The target, a cytoplasmic protein from an unclassified Elusimicrobiota bacterium: MNKKLLFMIFTDEACKQNHAFMYALECHKKGNKVRIILEGPAAACLNRLPEDGKFSGLFKLAKKNGLIEGVCKTAAGGCSTNKKARNVARMTEAEGLELISDLNGHAGIGRFIKNGYQVLVF

The starting nanobody, numbered sequentially along its chain: QVQLVESGGGLVRPGGSLRLSCAASGSISGFSFVGWYRQAPGKQRELVARIYKTGVIEYADSVKGRFTISRDNAKNAVYLQMNSLKPEDTAVYYCNAMNRREVARDYWGQGTQVTVSS

Backbone model:
């Protein structure tokens, strides 16, 4: 296959997050261009990295393949008084991942649509 | 629009050292990451080492403590110092860079052979 797929992950449900990463990796293995953006409540999935070996494996493999475009900056630290939100931004940077803010502080999809990406929302 | 050219590969005995260089034809300082992959015969290409533009460095478990990645933005160059080489390090080594300015674009060199053999 030779599709361009953007996985926009919003869900905070662990099972759905796992499946979104599994599908992204499957599509990548099949020869598609795949990118992943973590938005909204899904930004907090970085908190799962030290505690969930299965998710950590999926995340690290996606990251090694360059699939993780980044994390929405507002979702990672939108409430500066929220200690949990500040930790996500720090974790994002510690992973070498980008905090995306090209849509008024949020992660936009326009550049992907312009370049022929199909958008999958989870 | 960026061309990557590797050099410094060769034949070395187990326990030896090599330093790989990657010259970029243009600026790579703003790229999301730069790094090295390798591919042994009959195997999939695998990540060896990567520097993110944030400064975070990532190594494959099999090379931690033996290999060191570095970059020189003024020279548009990326380096891989390989110490304590083992026969299992034998592979073609590829320079890789990722630019995400509009949409993610990979750049790859043509590769340089590293052979570790008695």
């Amino acid at each position: 296959m030779n599709k361009k797929l953007l996985f926009m992950i919003f869900t905070d449900e662990a099972c759905k997050q796992n499946h979104a990463f599994m599908y992204a990796l499957e599509c990548h293995k099949k020869g598609n261009k795949v990118r992943i953006i973590l938005e909204g409540p899904a930004a907090a999935c970085l908190n799962r990295l030290p505690e969930d070996g299965k998710f950590s494996g999926l995340f690290k493999l996606a990251k090694k393949n360059g699939l993780i475009e980044g994390v929405c900056k507002t979702a990672a630290g939108g409430c500066s008084t929220n200690k949990k939100a500040r930790n996500v931004a720090r974790m994002t940077e510690a992973e070498g991942l980008e905090l995306i803010s090209d849509l008024n502080g949020h992660a936009g999809i326009g550049r992907f649509i312009k370049n022929g990406y199909q958008v999958l929302v989870f | 629009q960026v061309q990557l050219v590797e050099s410094g590969g060769g034949l070395v005995r187990p326990g030896g050292s090599l330093r790989l260089s990657c010259a970029a034809s243009g600026s790579i300082s703003g790229f999301s990451f730069v790094g090295w992959y390798r591919q042994a015969p009959g195997k999939q290409r695998e990540l060896v080492a990567r520097i993110y533009k944030t400064g975070v460095i990532e190594y494959a478990d099999s090379v931690k403590g033996r290999f060191t990645i570095s970059r020189d933005n003024a020279k548009n160059a990326v380096y891989l110092q390989m110490n304590s080489l083992k026969p299992e390090d034998t592979a073609v080594y590829y320079c890789n860079a990722m630019n995400r300015r509009e949409v993610a674009r990979d750049y790859w060199g043509q590769g340089t052979q590293v052979t570790v053999s008695s």

The site runs from the target's helical K63 and K64 and neighbouring G66, past E93 to E98, to strand residues K33 and R35 and a patch formed by R111, F112, N115 and Y117. The nanobody's framework and CDR2 meet the K63 and G96 side, while CDR3 reaches across to R35 and F112. All structures and outcomes here come from computationally building and assessing interfaces, with nothing measured. Each step makes replacements in the nanobody and is compared with the parent, the best design so far.

The first step combines F33Y in CDR1 with T54G and V56S in CDR2. F33 rests on the target's G66, T54 grazes E93, G96 and L97, and V56 lies against A94 and G96. Predicted affinity falls. Y33 still meets G66, but G54 makes no lasting contact and S56 only brushes the valine's partners. Thinner CDR2 packing may contribute, though the replacements cannot be separated.

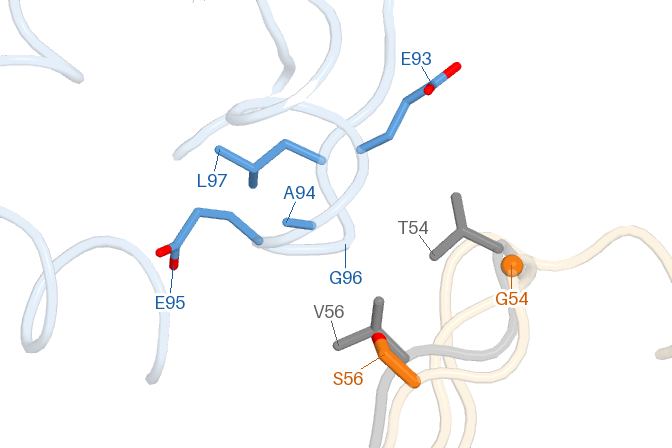
V56S and T54G beside target residues E93 to L97, with old side chains gray, new ones orange and the target's residues blue. These views use one predicted model apiece and draw its polar contacts as dashes; some don't hold up in repeat predictions, and the text doesn't count them.

Next come F33L, T54A and V103I, the last in CDR3, where the valine sits against the target's F112 and N115. Predicted affinity falls sharply. The variant cannot be placed reliably on the target, so there are no contacts to explain the loss.

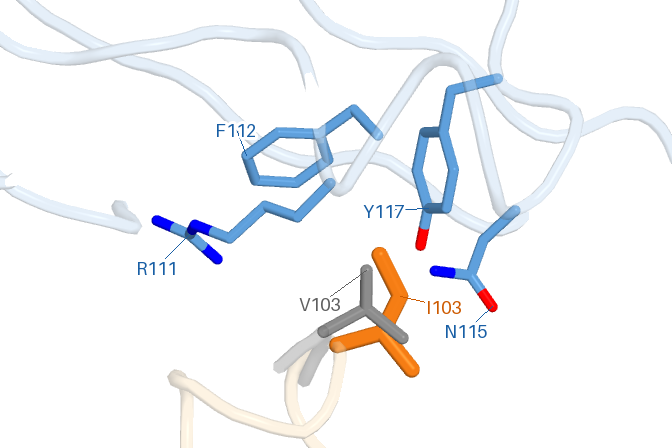
V103I with the target's R111, F112, N115 and Y117.

T54N alone changes the threonine that skims the target's E93, G96 and L97. Predicted affinity rises, and this becomes the parent. N54 hydrogen-bonds to the backbone of E93, probably because its amide reaches further than the threonine hydroxyl. The binder's K53 stops packing against E98 but keeps its salt bridge there.

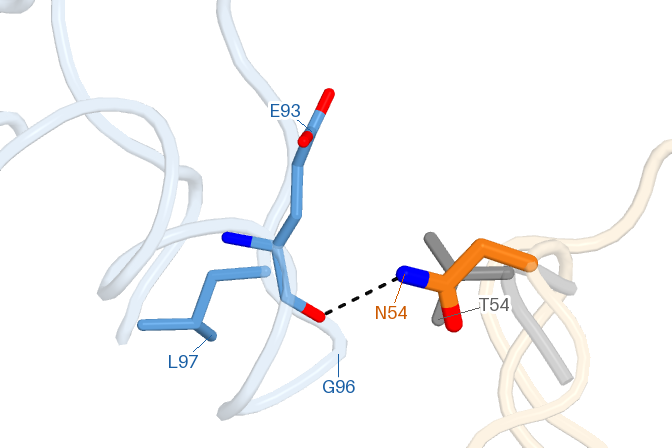
T54N with the target's E93, G96 and L97.

The following step combines F33Y, K53R and V103P. In this parent F33 covers the target's G66, K53 pairs with E98, and V103 nestles among R111, F112, N115 and Y117. The result is a fall in predicted affinity. Y33 and R53 keep the old contacts, but P103 only grazes N115. Its neighbours also let go, E102 of its backbone bond to R111 and A104 of R35, which suggests a displaced CDR3.

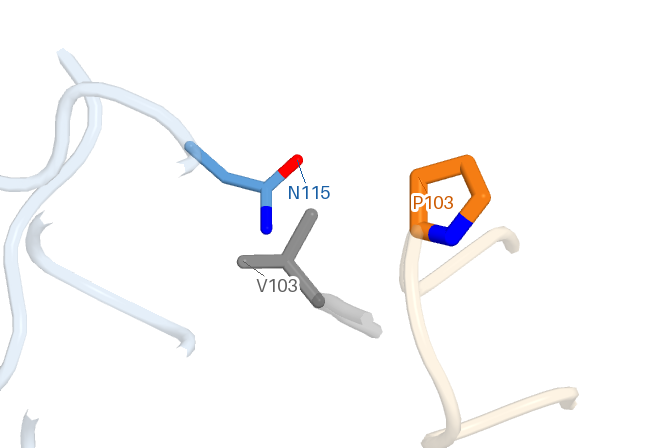
V103P near the target's N115, with the old binder superimposed on the new pose.

M98L alters a CDR3 methionine that lightly touches the target's R35 and G66. Predicted affinity falls. L98 retains only the faint contact with G66. A branched side chain may fit less easily here, but such slight contacts explain little.

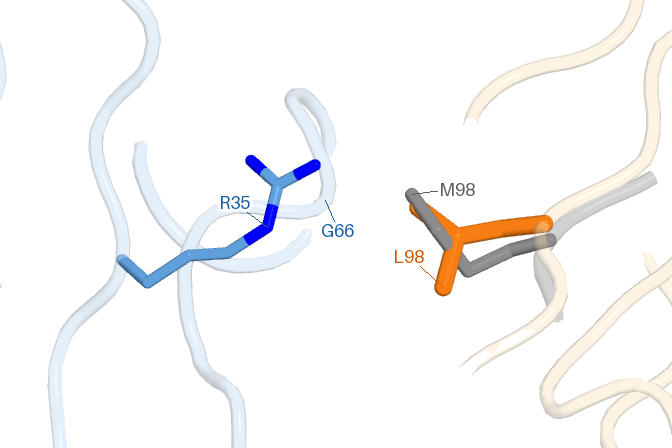
M98L with the target's R35 and G66.

V103P is now made alone, replacing the valine on the target's F112 patch. Predicted affinity drops. P103 again just brushes N115, and E102 and A104 lose the same contacts as before. Proline is therefore enough to disturb this version of the loop, perhaps by restricting its backbone.

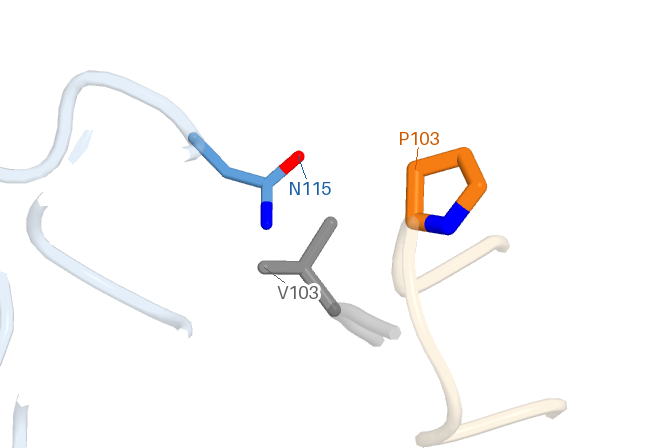
V103P and the target's N115, with the old binder overlaid on the new pose.

V103S puts a small polar residue in place of that same valine, amid the target's R111, F112, N115 and Y117. This lowers predicted affinity. S103 hardly reaches N115, and the binder's E102 loses its hydrogen bonds to R111 and N115. The partly aromatic patch seems to want a nonpolar cover that serine cannot supply.

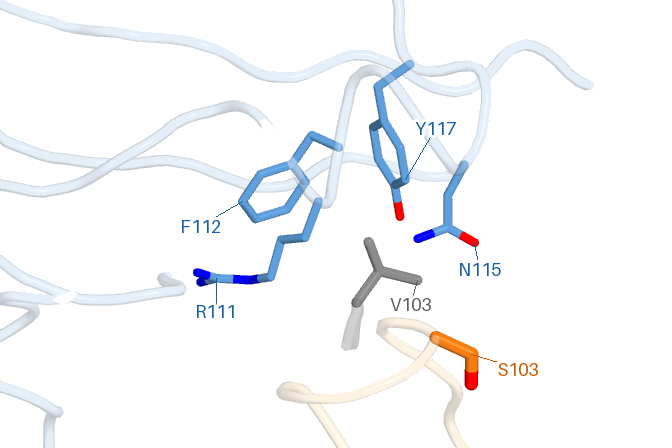
V103S with the target's R111, F112, N115 and Y117.

V34M, V103P and A104G then come together. V34 in CDR1 has no consistent target contact, V103 occupies the F112 patch, and A104 lies against R35 and bonds to it through the backbone. Predicted affinity falls. M34 stays out of the interface, while P103 meets F112 and Y117, and both P103 and G104 make backbone hydrogen bonds to Y117. However, the binder's K53 loses its bridge to E98, R100 loses its bond to G66, and E58 approaches the like-charged E95. These costs may outweigh the new contacts.

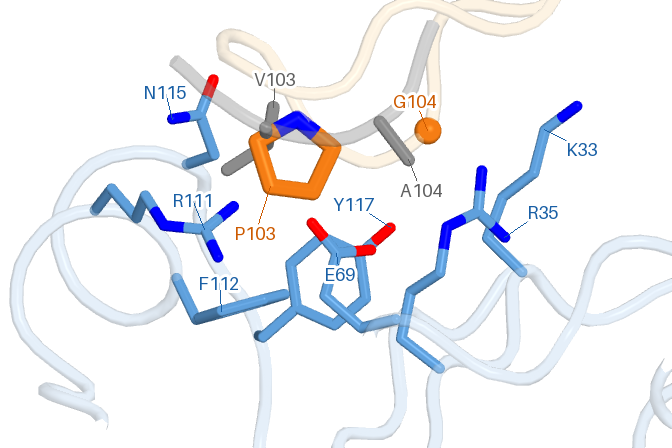
V103P and A104G with target residues including K33, R35, F112 and Y117.

S32Y enlarges a CDR1 serine that, in this parent, is only just in touch with the target's E98. Predicted affinity goes down. Y32 lies against L97 and E98, but the K53 salt bridge and R100's bond to G66 disappear. The ring seems to gain its contacts at the expense of more useful polar ones.

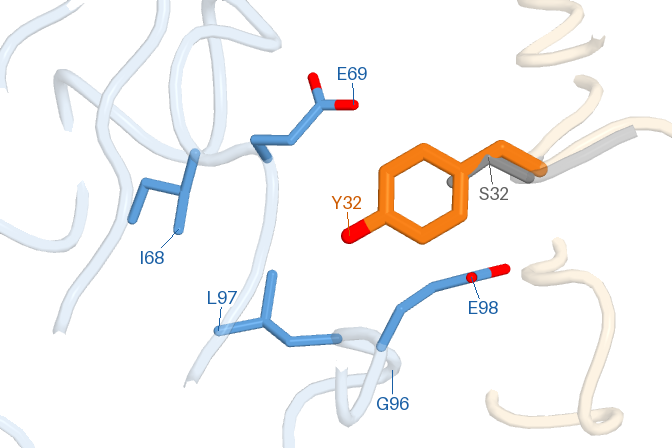
S32Y with the target's I68, E69, G96, L97 and E98.

F33N exchanges the ring over the target's G66 for a short amide. Predicted affinity falls. N33 makes no persistent contact, and a gain between framework L47 and the target's K64 does not compensate. Glycine leaves the backbone exposed, and a flat ring probably covers it better.

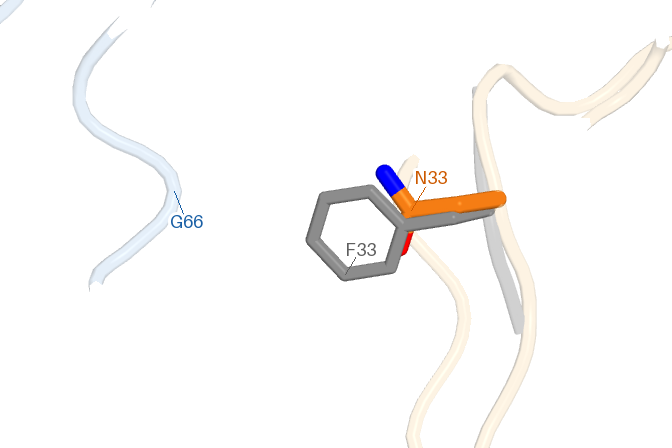
F33N with the target's G66.

R100A truncates a CDR3 arginine that forms a salt bridge with the target's E69 and hydrogen-bonds to the backbone of G66 and I68, although it lies near the positive R35. Predicted affinity falls steeply, and no dependable binding arrangement emerges. The arginine's charge and hydrogen bonds plausibly anchor the loop.

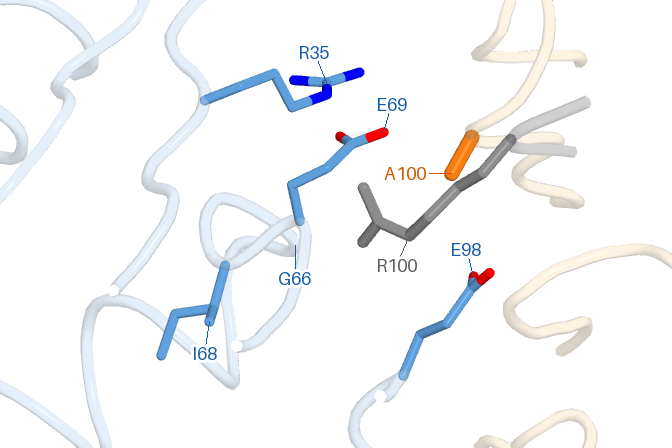
R100A with the target's R35, G66, I68, E69 and E98.

A104F puts a large ring where alanine sits against the target's R35. There is a large fall in predicted affinity. F104 contacts K33 and R35, but R100 loses its bond to I68, and E102 its bonds to R111 and N115. The added bulk probably pushes the loop out of position.

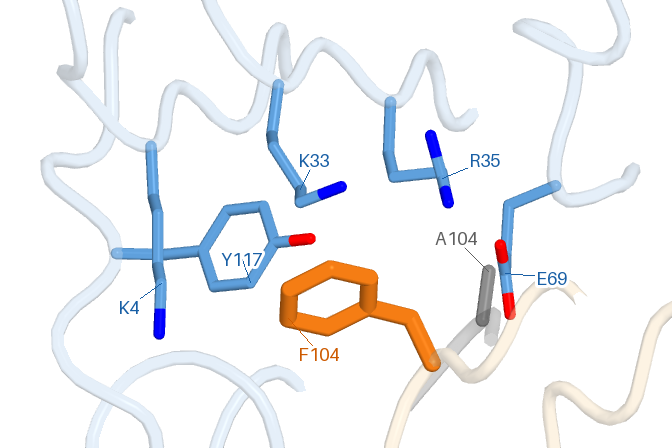
A104F with the target's K4, K33, R35, E69 and Y117.

Y52M replaces the CDR2 tyrosine that lies across the target's K63 and G96. Predicted affinity drops sharply. The complex is too uncertain to read, but a flexible methionine may be a poor substitute for a rigid ring spanning those residues.

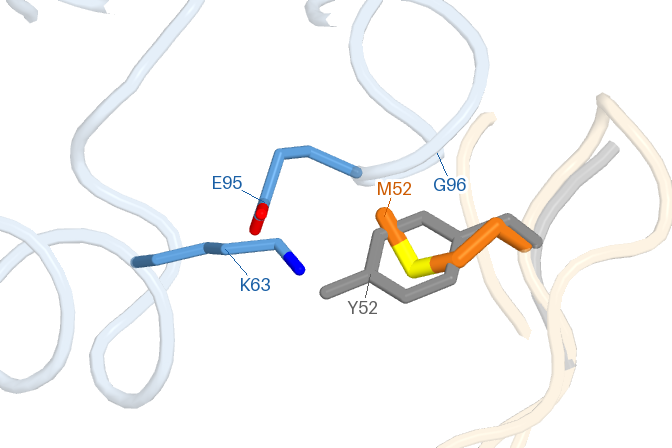
Y52M with the target's K63, E95 and G96, the variant superimposed on the earlier design's pose.

The next step joins K53R, E102I and V103P. K53 pairs with the target's E98 and V103 fills the F112 patch. E102 bridges to K114, bonds to N115 and makes a backbone bond to R111. Predicted affinity rises, and all three replacements are carried forward. R53 keeps the salt bridge, I102 takes over the patch of R111, F112, N115 and Y117, and P103 moves to K33 and Y117. R100 gives up its bonds to G66 and I68 but escapes R35, and in this parent it pairs with E98. Proline may be acceptable now because isoleucine covers the surface it vacates, though this step isolates none of the three.

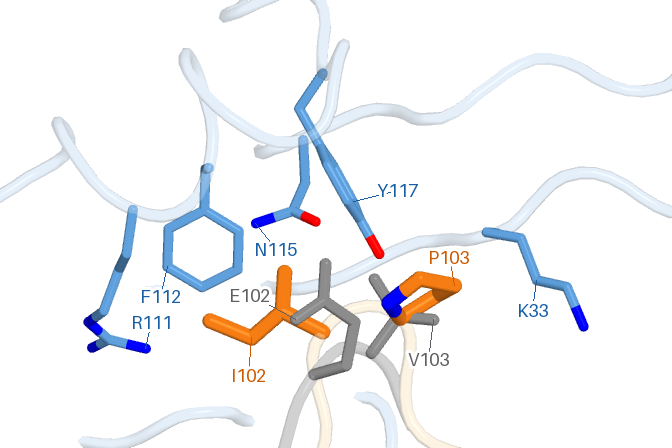
E102I and V103P with the target's K33, R111, F112, N115 and Y117, the old binder overlaid on the new pose.

F33Y, now on its own, adds a hydroxyl to the ring over the target's G66. Predicted affinity falls a long way. Y33 keeps that contact and R100 returns to its earlier position near R35, while N54 stops packing against G96 and M98 against G66. The hydroxyl may be hard to accommodate, but the contacts do not account for so large a loss.

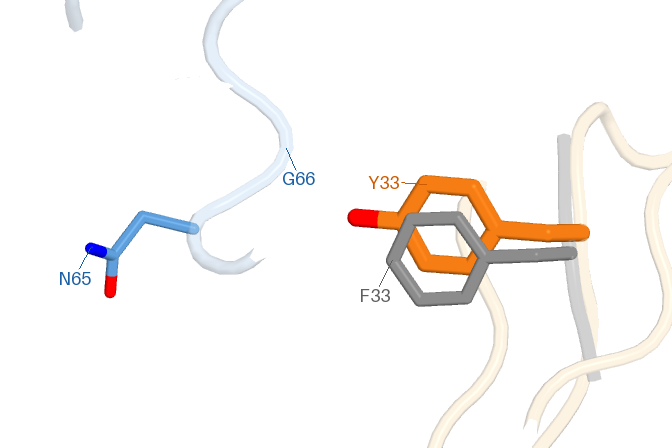
F33Y with the target's N65 and G66.

I102A shortens the isoleucine lying on the target's R111, F112, N115 and Y117. The fall in predicted affinity is large. A102 still touches F112 and makes a backbone bond to N115, but the wider packing is gone, as is R100's bridge to E98. This loop appears to need a substantial nonpolar side chain here.

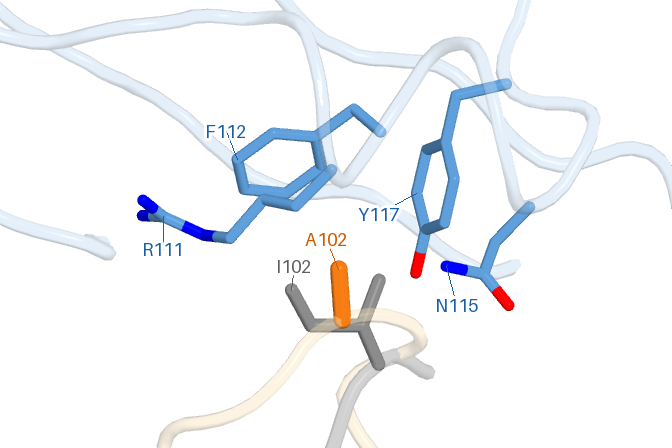
I102A with the target's R111, F112, N115 and Y117.

N54T restores threonine where asparagine bonds to the target's E93 backbone and leans on G96. Predicted affinity declines. T54 only skims E93 and G96 to E98, and R100 loses its salt bridge. The reversal supports the idea that the amide's hydrogen bond matters.

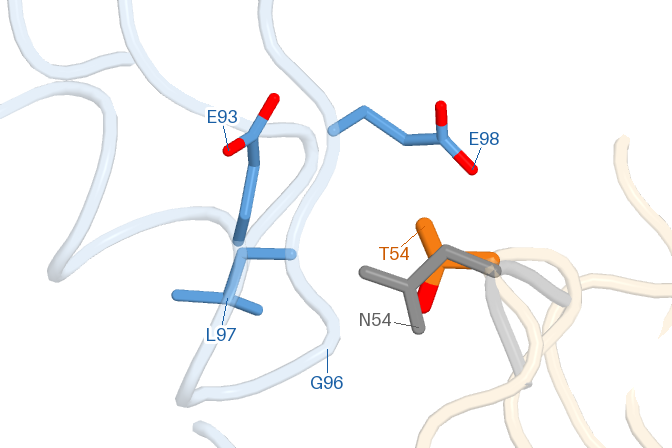
N54T with the target's E93, G96, L97 and E98.

A104G removes a methyl group from a residue that now scarcely reaches the target's R35. Predicted affinity rises, and the replacement is kept. G104 makes a backbone hydrogen bond to K33, P103 gains R111 and F112 as I102 leaves R111, and Y52 bonds to K63. The binder's E58 also moves clear of E95. Glycine probably lets this version of the loop settle closer to the target's strand.

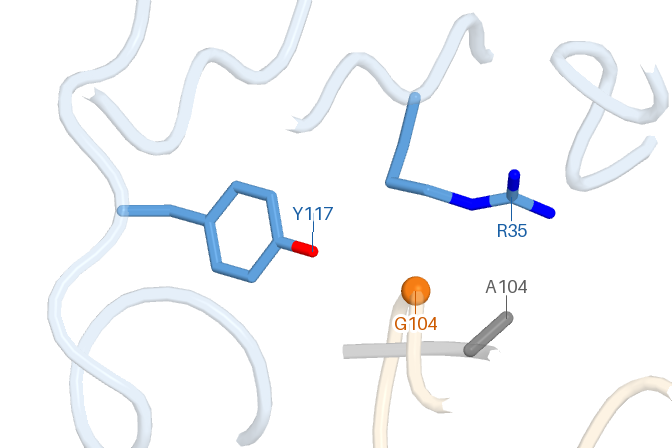
A104G with the target's R35 and Y117.

That variant is the best overall. It carries K53R, T54N, E102I, V103P and A104G, its interface is modelled with confidence, and its predicted affinity is far above that of the start.

Its sequence: QVQLVESGGGLVRPGGSLRLSCAASGSISGFSFVGWYRQAPGKQRELVARIYRNGVIEYADSVKGRFTISRDNAKNAVYLQMNSLKPEDTAVYYCNAMNRRIPGRDYWGQGTQVTVSS

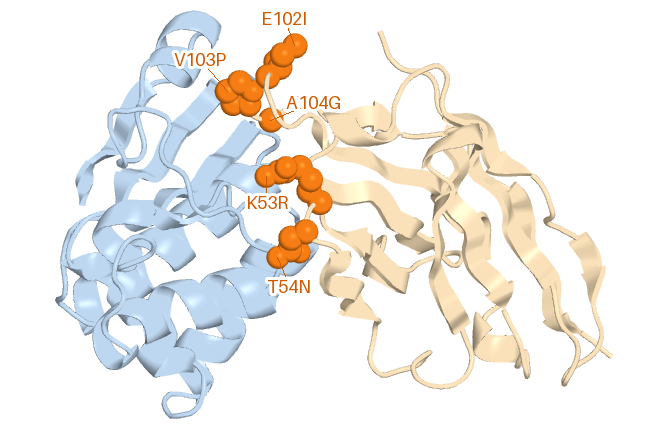
The final complex, with the target pale blue, the binder pale orange and side chains that differ from the start as orange spheres.

For this target, the predictions favor aromatic rings over the exposed glycines, with the binder's F33 on G66 and Y52 on G96. They favor an amide at 54 for the E93 backbone, and positive side chains at 53 and 100 facing E98. Y37, L47, R50 and E58 hold the K63 and K64 end in the final model, although none was varied. The patch around the target's F112 wants nonpolar cover, and the best CDR3 combines isoleucine at 102, proline at 103 and glycine at 104. These appear to depend on one another, since proline takes over the patch in the final model yet lowers predicted affinity in every variant that retains E102.

The predictions argue against bulky rings at 32 or 104, tyrosine or asparagine at 33, methionine at 52, leucine at 98, serine at 103, and alanine at 100 or 102. They also disfavor new contacts that come at the cost of the salt bridges to the target's E98.